Q: Which surface of the target, a CBS domain-containing protein from Bowmanella, does this nanobody cover?
Target: MRIGDLPLRTVIRYVKTTDTLETARQQMLKTNVSSLLVVDSQAAPKAILTSRDMLKVSSTEHVPIASLASRPLLTLSEDADMRQACSLMLEHGCHHVVVVRNEDVVGVLSSLDIVAYYLSL
Starting nanobody: QVQLQESGGGLVQAGGSLRLSCAASGTDLRLFIVGWYRQAPGKQREWVAGINPDGSASYADFVKGRFTISRDNAKNTVFLQMNSLKPEDTAVYYCNRLRIESGSGGSPWGKGTQVTVSS

Modelled complex:
């Protein structure tokens, strides 16, 4: 089973590195998502920002997202298997991976998506 | 071979409107996140708007409701409707799919389409 064969989350919400964490928090609330793709001024993906990241600061209103975007963006090919996805998430302590076809973003895989797949067996 | 081609630019007076087109061949745009970008002389390229596979759209703050991105799946084309144009909107406009490295390692940026807004 390739991860690209899963019903990936293709509705990707994103923020810019120059936005504040408050902008990100409001977008998560309005769109009912727990993660956003962070892009720079050239629209290059740099990170996944999560609701958990909001816990790292005392206030979101004036903190630029760039101040938290030091982690490498975790990516996997759509041809990767579920074991590769699980191993990557565990190694980095993360719950989201960007899935690509060549260099094109095709979706985001979460650990919950993997759990949902196993329950559907 | 995937190709994206921009069109619909031109010269327009401030307050006017233009509709840009991004036509694709060699791929189905419904599979991807597609964006419009612009680059003014002496400035870095900046994101303007994006459309997700489900049709939902996002916009840069400077758009302030003036632009609308949309997709016609039958024509495999993404549009940018630009209303209430201002001189500061003058730029070359590009479309591209969201990629891990924007414009590098794979699909270079196209020629774009020039938008010029006179005061």

A: It covers strands and adjoining loops, including hydrophobic target residues I12, Y14, P45 and V105 and the acidic pair E103 and D104. Numbering is sequential along each chain, not an antibody scheme. All structures and rankings here are computed; none reflects a measured affinity.

Q: With the starting nanobody as the reference, how does P53L+R97Y+S104M fare?

A: It ranks far lower, with no reliable pose. In the reference, CDR2's P53 rests against target T10 and CDR3's R97 forms a salt bridge with target D104. Tyrosine lacks that charge, a plausible cause.

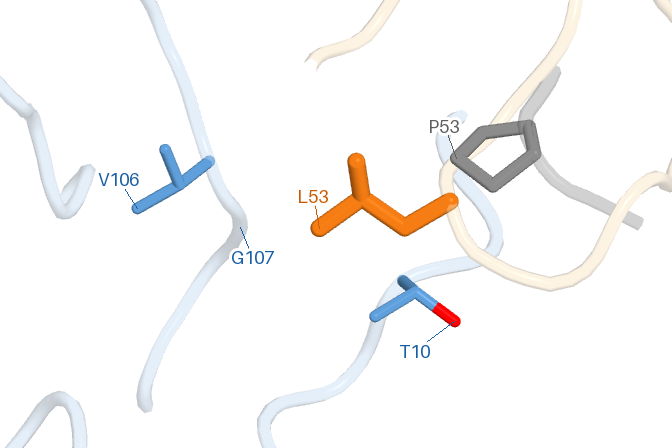
P53L near target T10, V106 and G107, with the old side chain gray, the new orange and target residues blue. In every panel, a dashed line is a polar contact in that particular model; some don't hold up in repeat predictions, and the text doesn't count them.

Q: And S56R+L98V+S102G+S104G?

A: This mutant ranks lower. In CDR3, V98 keeps leucine's backbone hydrogen bonding to target V105 and adds target Y14, while CDR2's R56 reaches target R9. Framework Q44 loses its hydrogen bond to target S41, but no clear cause emerges.

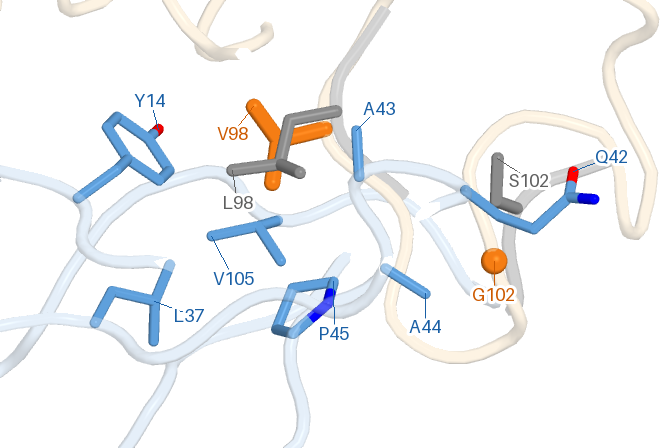
L98V and S102G with target Y14, P45 and V105.

Q: What about N52D+S102D+S104R+G105P?

A: By the model, it is much less likely to bind, and its placement is uncertain. CDR2's N52 hydrogen-bonds to the target's I12 backbone, and aspartate cannot donate such a bond. The other positions have no stable contacts to lose.

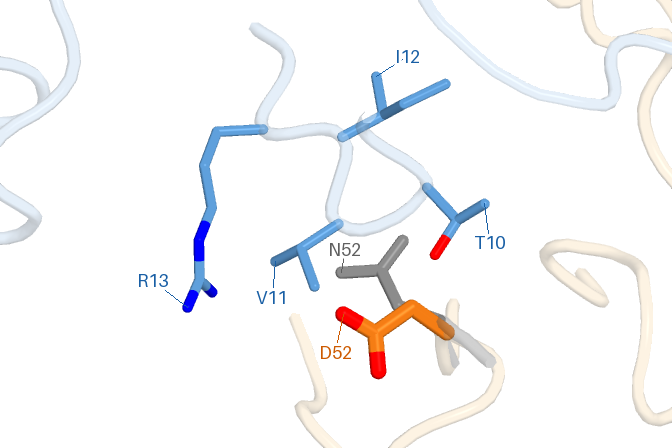
N52D, overlaid on the earlier pose, near target V11 and I12.

Q: N52M+R97K+R99N?

A: Far lower, without a dependable pose. Lysine keeps the charge at 97, but N52's hydrogen-bonding group goes, as do R99's salt bridges to target E103 and D104.

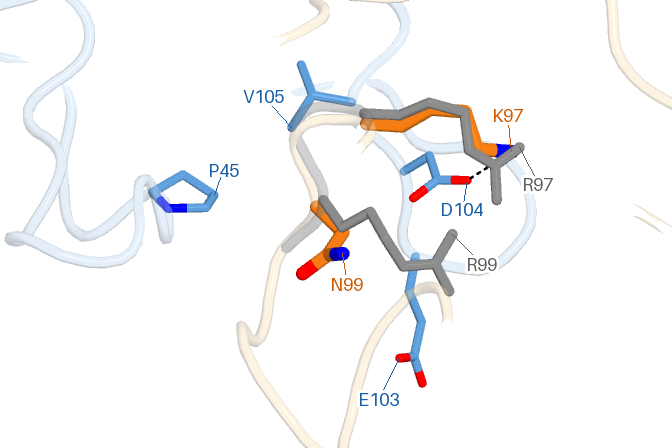
R99N and R97K beside target E103 and D104.

Q: How does I33T+R99E+S102D do?

A: It ranks far below the reference and finds no clear placement. CDR1's I33, which lies against target I12, turns polar, and E99 would probably repel the target acids that arginine attracts.

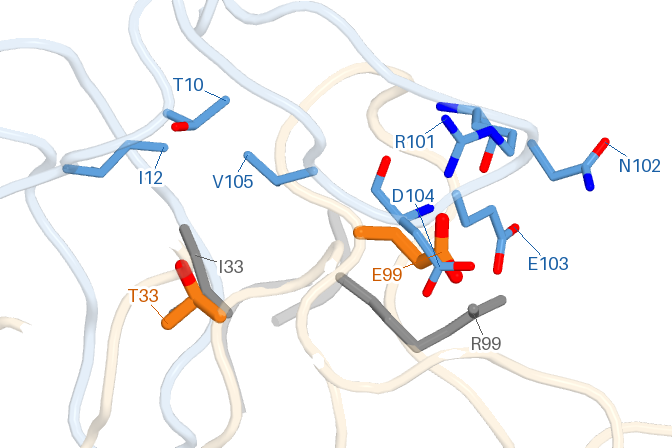
R99E and I33T, overlaid on the earlier pose, with target I12, E103 and D104.

Q: D54Y+S56W+L98V+S102E?

A: Binding is much less likely, by the model, and the pose is unresolved. Large aromatics replace CDR2's D54 and S56, both near target V11, and may crowd that edge.

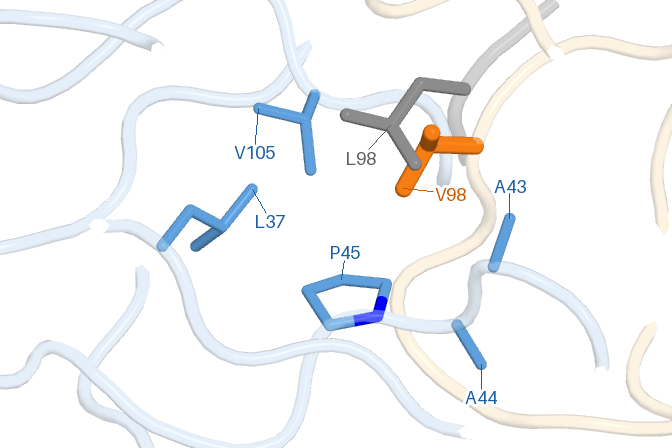
L98V near target A43, P45 and V105.

Q: What happens with L31R+R97M+R99S?

A: The ranking falls sharply, leaving no trustworthy pose. Both arginines facing target D104 become neutral, and CDR1's L31, which grazes target R101, takes on a potentially repelling positive charge.

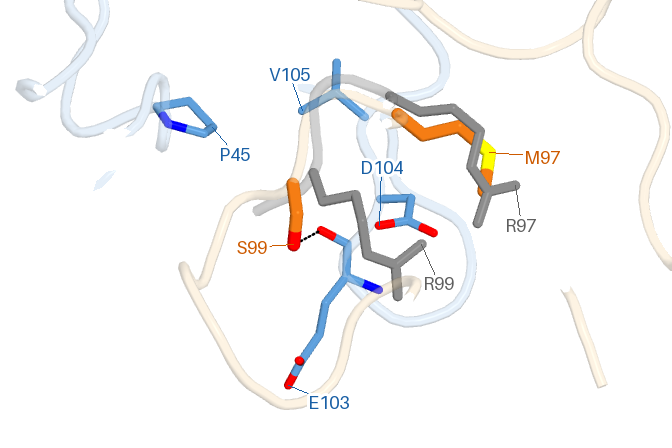
R99S and R97M beside target E103 and D104.

Q: F32V+D54Y+R97G+G105A?

A: It ranks far lower, with its position undetermined. CDR1's F32 and CDR3's R97 both touch target D104, so shrinking them probably strips away packing and charge pairing together.

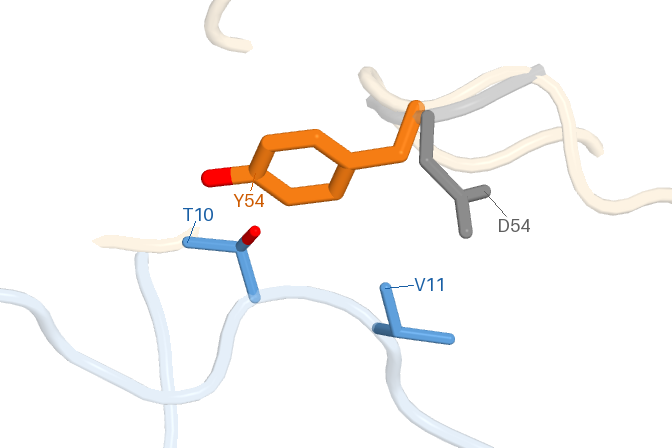
D54Y, overlaid on the earlier pose, beside target T10 and V11.

Q: And R97H+L98Y+R99W?

A: The model makes it much less likely to bind and cannot place it reliably. Rings replace both salt-bridging arginines, and tyrosine may be too large for L98's spot against target P45 and V105.

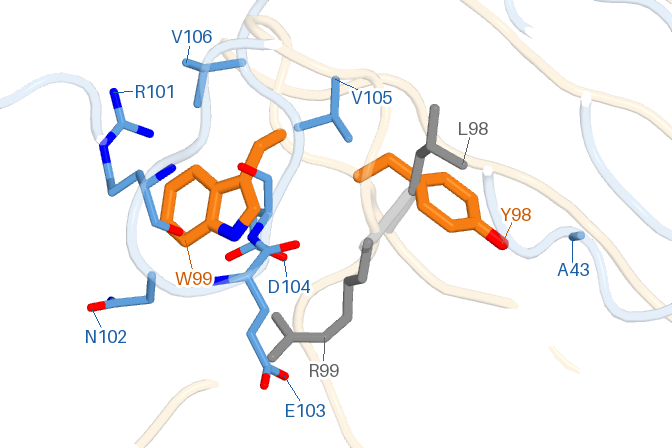
L98Y and R99W, overlaid on the earlier pose, along target E103, D104 and V105.

Q: L31H+S56F+I100S?

A: This one ranks lower, also without a firm pose. CDR3's I100 sits against target T75, V100 and V105, a largely hydrophobic patch that serine would presumably cover poorly. The other two positions make only glancing contacts in the reference.

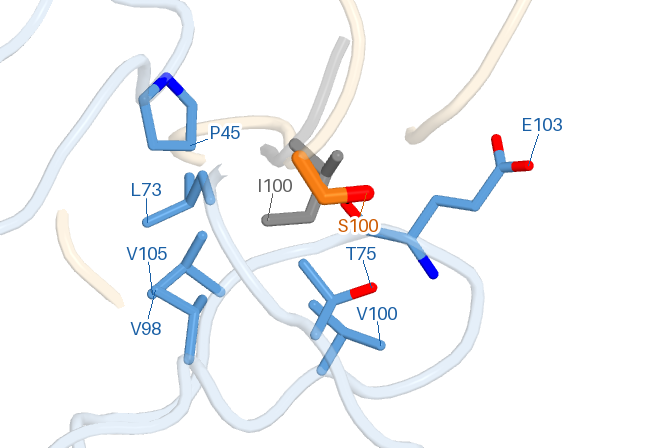
I100S among target T75, V100 and V105.

Q: How about F32Y+D54N+L98I+S104N?

A: It is less likely to bind, by the model. Y32 adds target R101 and V106 to its D104 contact, and I98 adds target Y14. However, N54 gives up aspartate's contact with target V11, and P53 leaves target T10. Those CDR2 losses may outweigh the gains.

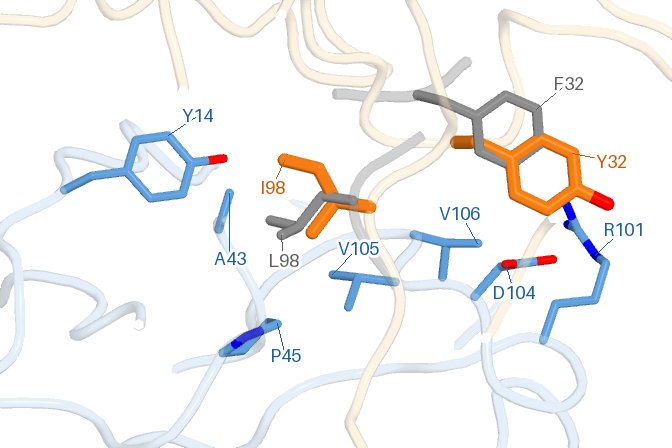
L98I and F32Y with target Y14, R101, V105 and V106.

Q: N52D+L98R+R99K+I100F?

A: It drops far down the ranking, with no settled pose. R98 would bring charge against hydrophobic target P45 and V105, while F100 adds bulk and D52 loses a hydrogen-bond donor. Keeping position 99 positive does not rescue the combination.

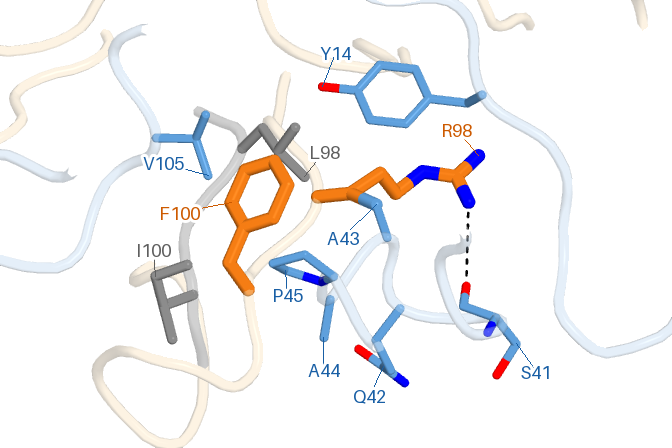
I100F and L98R with target Y14, P45 and V105.

Q: S58Y+S102E+G106R?

A: It ranks about level, so the reference stays. CDR2's Y58 lies against target V11 and I12, where serine only skims target R13 and Y14. E102 approaches the like-charged target E103, perhaps cancelling the benefit.

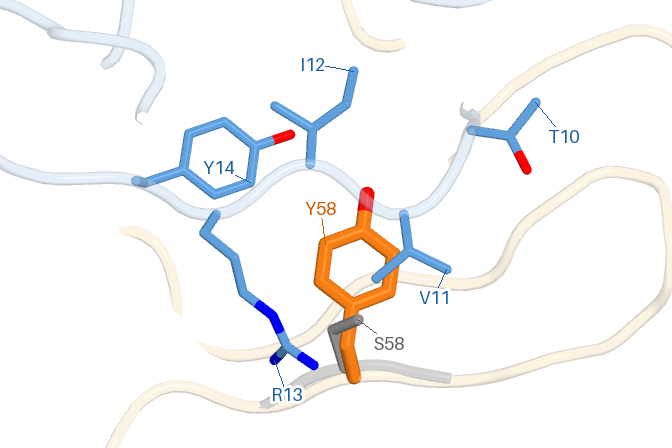
S58Y near target V11 and I12, with the old binder overlaid on the new pose.

Q: What of L31F+G50V+R99L?

A: Far lower, and the model cannot settle its position. Leucine cannot make R99's salt bridges to target E103 and D104, though added bulk at binder positions 31 and 50 could also matter.

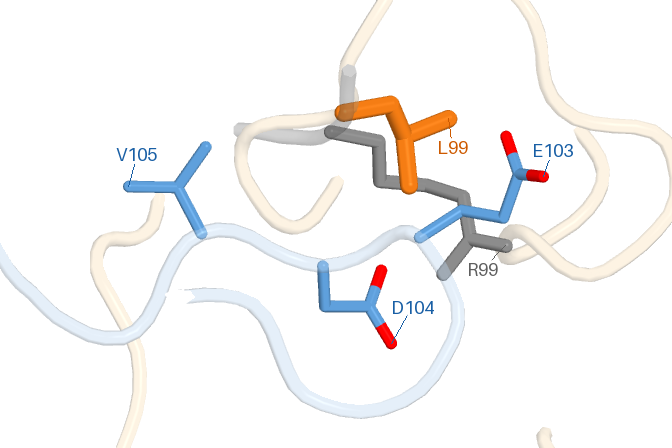
R99L beside target E103, D104 and V105.

Q: D54F+L98F+R99Y?

A: By the model, binding becomes much less likely, with no credible pose. Position 99 loses its charge, and phenylalanines may crowd target V11 and V105, which D54 and L98 respectively touch.

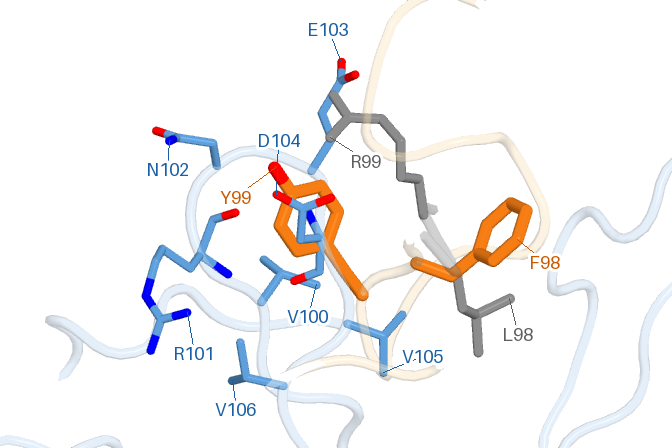
R99Y and L98F, overlaid on the earlier pose, along target E103, D104 and V105.

Q: And P53R+E101S+S102F?

A: It ranks higher and becomes the reference. Where proline touches target T10, the long R53 hydrogen-bonds to the backbone of target G4 and L6 and rests against target V106. F102 finds new contacts with target A43 and A44, and S101 removes a negative charge near target E103. Binder I33 and S58 also gain hydrogen bonds to the backbone of target V105 and I12, respectively. Any of the mutations could contribute.

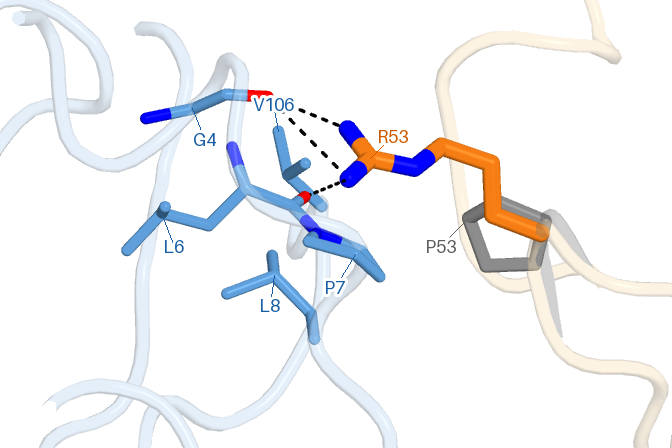
P53R near target G4, L6 and V106, with the old binder overlaid on the new pose.

Q: On that reference, Y59V+L98V+R99Y+S101G?

A: The mutant ranks lower. Y99 hydrogen-bonds to target E103 but lacks arginine's salt bridge to target D104. V98 loses target Y14 and F102 loses target A44, so weaker charge pairing and thinner packing may both count.

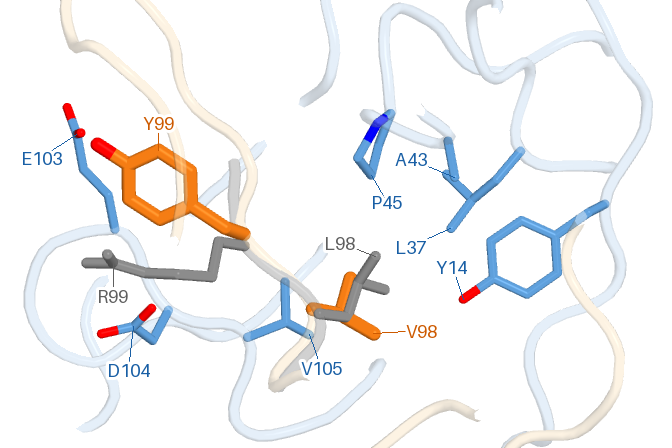
L98V and R99Y with target Y14, E103, D104 and V105.

Q: D28I+A57T+I100V?

A: It is less likely to bind, by the model. Binder V100 keeps its backbone bonding to target E103 and trades target V100 for L73. T57 loses alanine's faint contact with target R13, and position 28 has no stable contact either way. These small shifts do not clearly explain the drop.

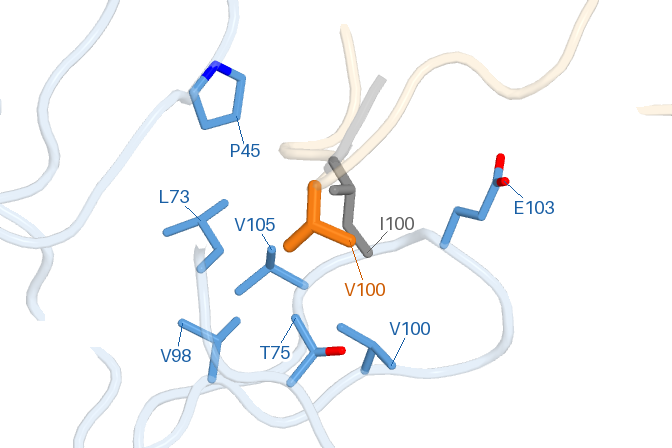
I100V among target L73, T75, V100 and E103.

Q: R30G+S58N+I100V+G103S?

A: This ranks higher and takes over as the reference. N58 keeps serine's hydrogen bond to the target's I12 backbone and shifts from target R13 to Y14, while framework W47 gains backbone bonding with target S41. Binder V100 retains only its backbone link to target E103, and G30 and S103 make no lasting contacts. I100V also appears in a lower-ranked mutant, so it cannot be credited by itself.

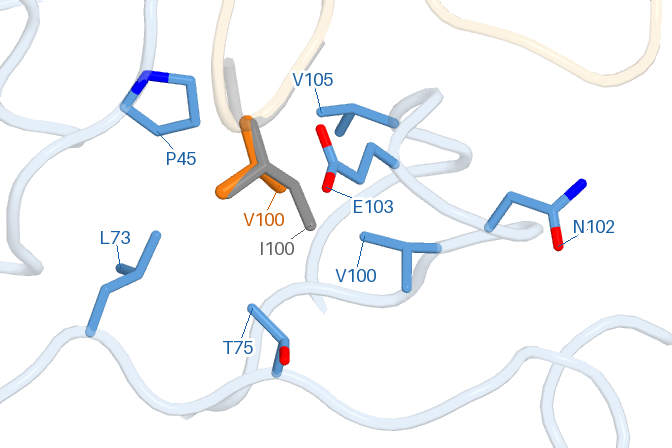
I100V near target T75, V100 and E103.

Q: Which design is best overall?

A: That last mutant, which carries P53R+E101S+S102F and R30G+S58N+I100V+G103S. It ranks far above the start, with a moderately confident predicted interface.
Final nanobody: QVQLQESGGGLVQAGGSLRLSCAASGTDLGLFIVGWYRQAPGKQREWVAGINRDGSANYADFVKGRFTISRDNAKNTVFLQMNSLKPEDTAVYYCNRLRVSFSSGGSPWGKGTQVTVSS

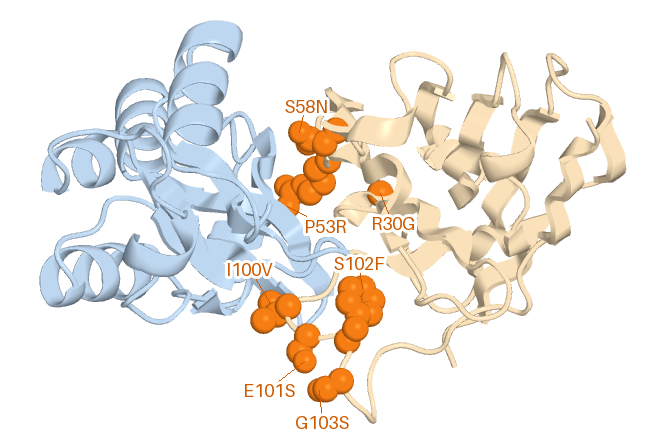
The final complex, target pale blue and binder pale orange, with side chains changed from the start as orange spheres.

Q: What does this target want from a binder?

A: The predictions favor arginines at binder positions 97 and 99, facing target D104 and E103; every mutant replacing either ranks lower. They favor leucine at 98 against target V105, and isoleucine or valine at 100, with the backbones of binder 33, 98 and 100 hydrogen-bonded to target V105 and E103.

Around that core, the best design has R53 reaching the backbone of target G4 and L6, N52 and N58 at target I12, and aromatic F32, W47 and F102 against target V106, Y14 and Q42, respectively. The predictions argue against neutral or acidic replacements for the CDR3 arginines, bulky or charged residues at 98, and aromatics at 54 or 56. Because the mutations always come in groups, each single-position preference remains an inference.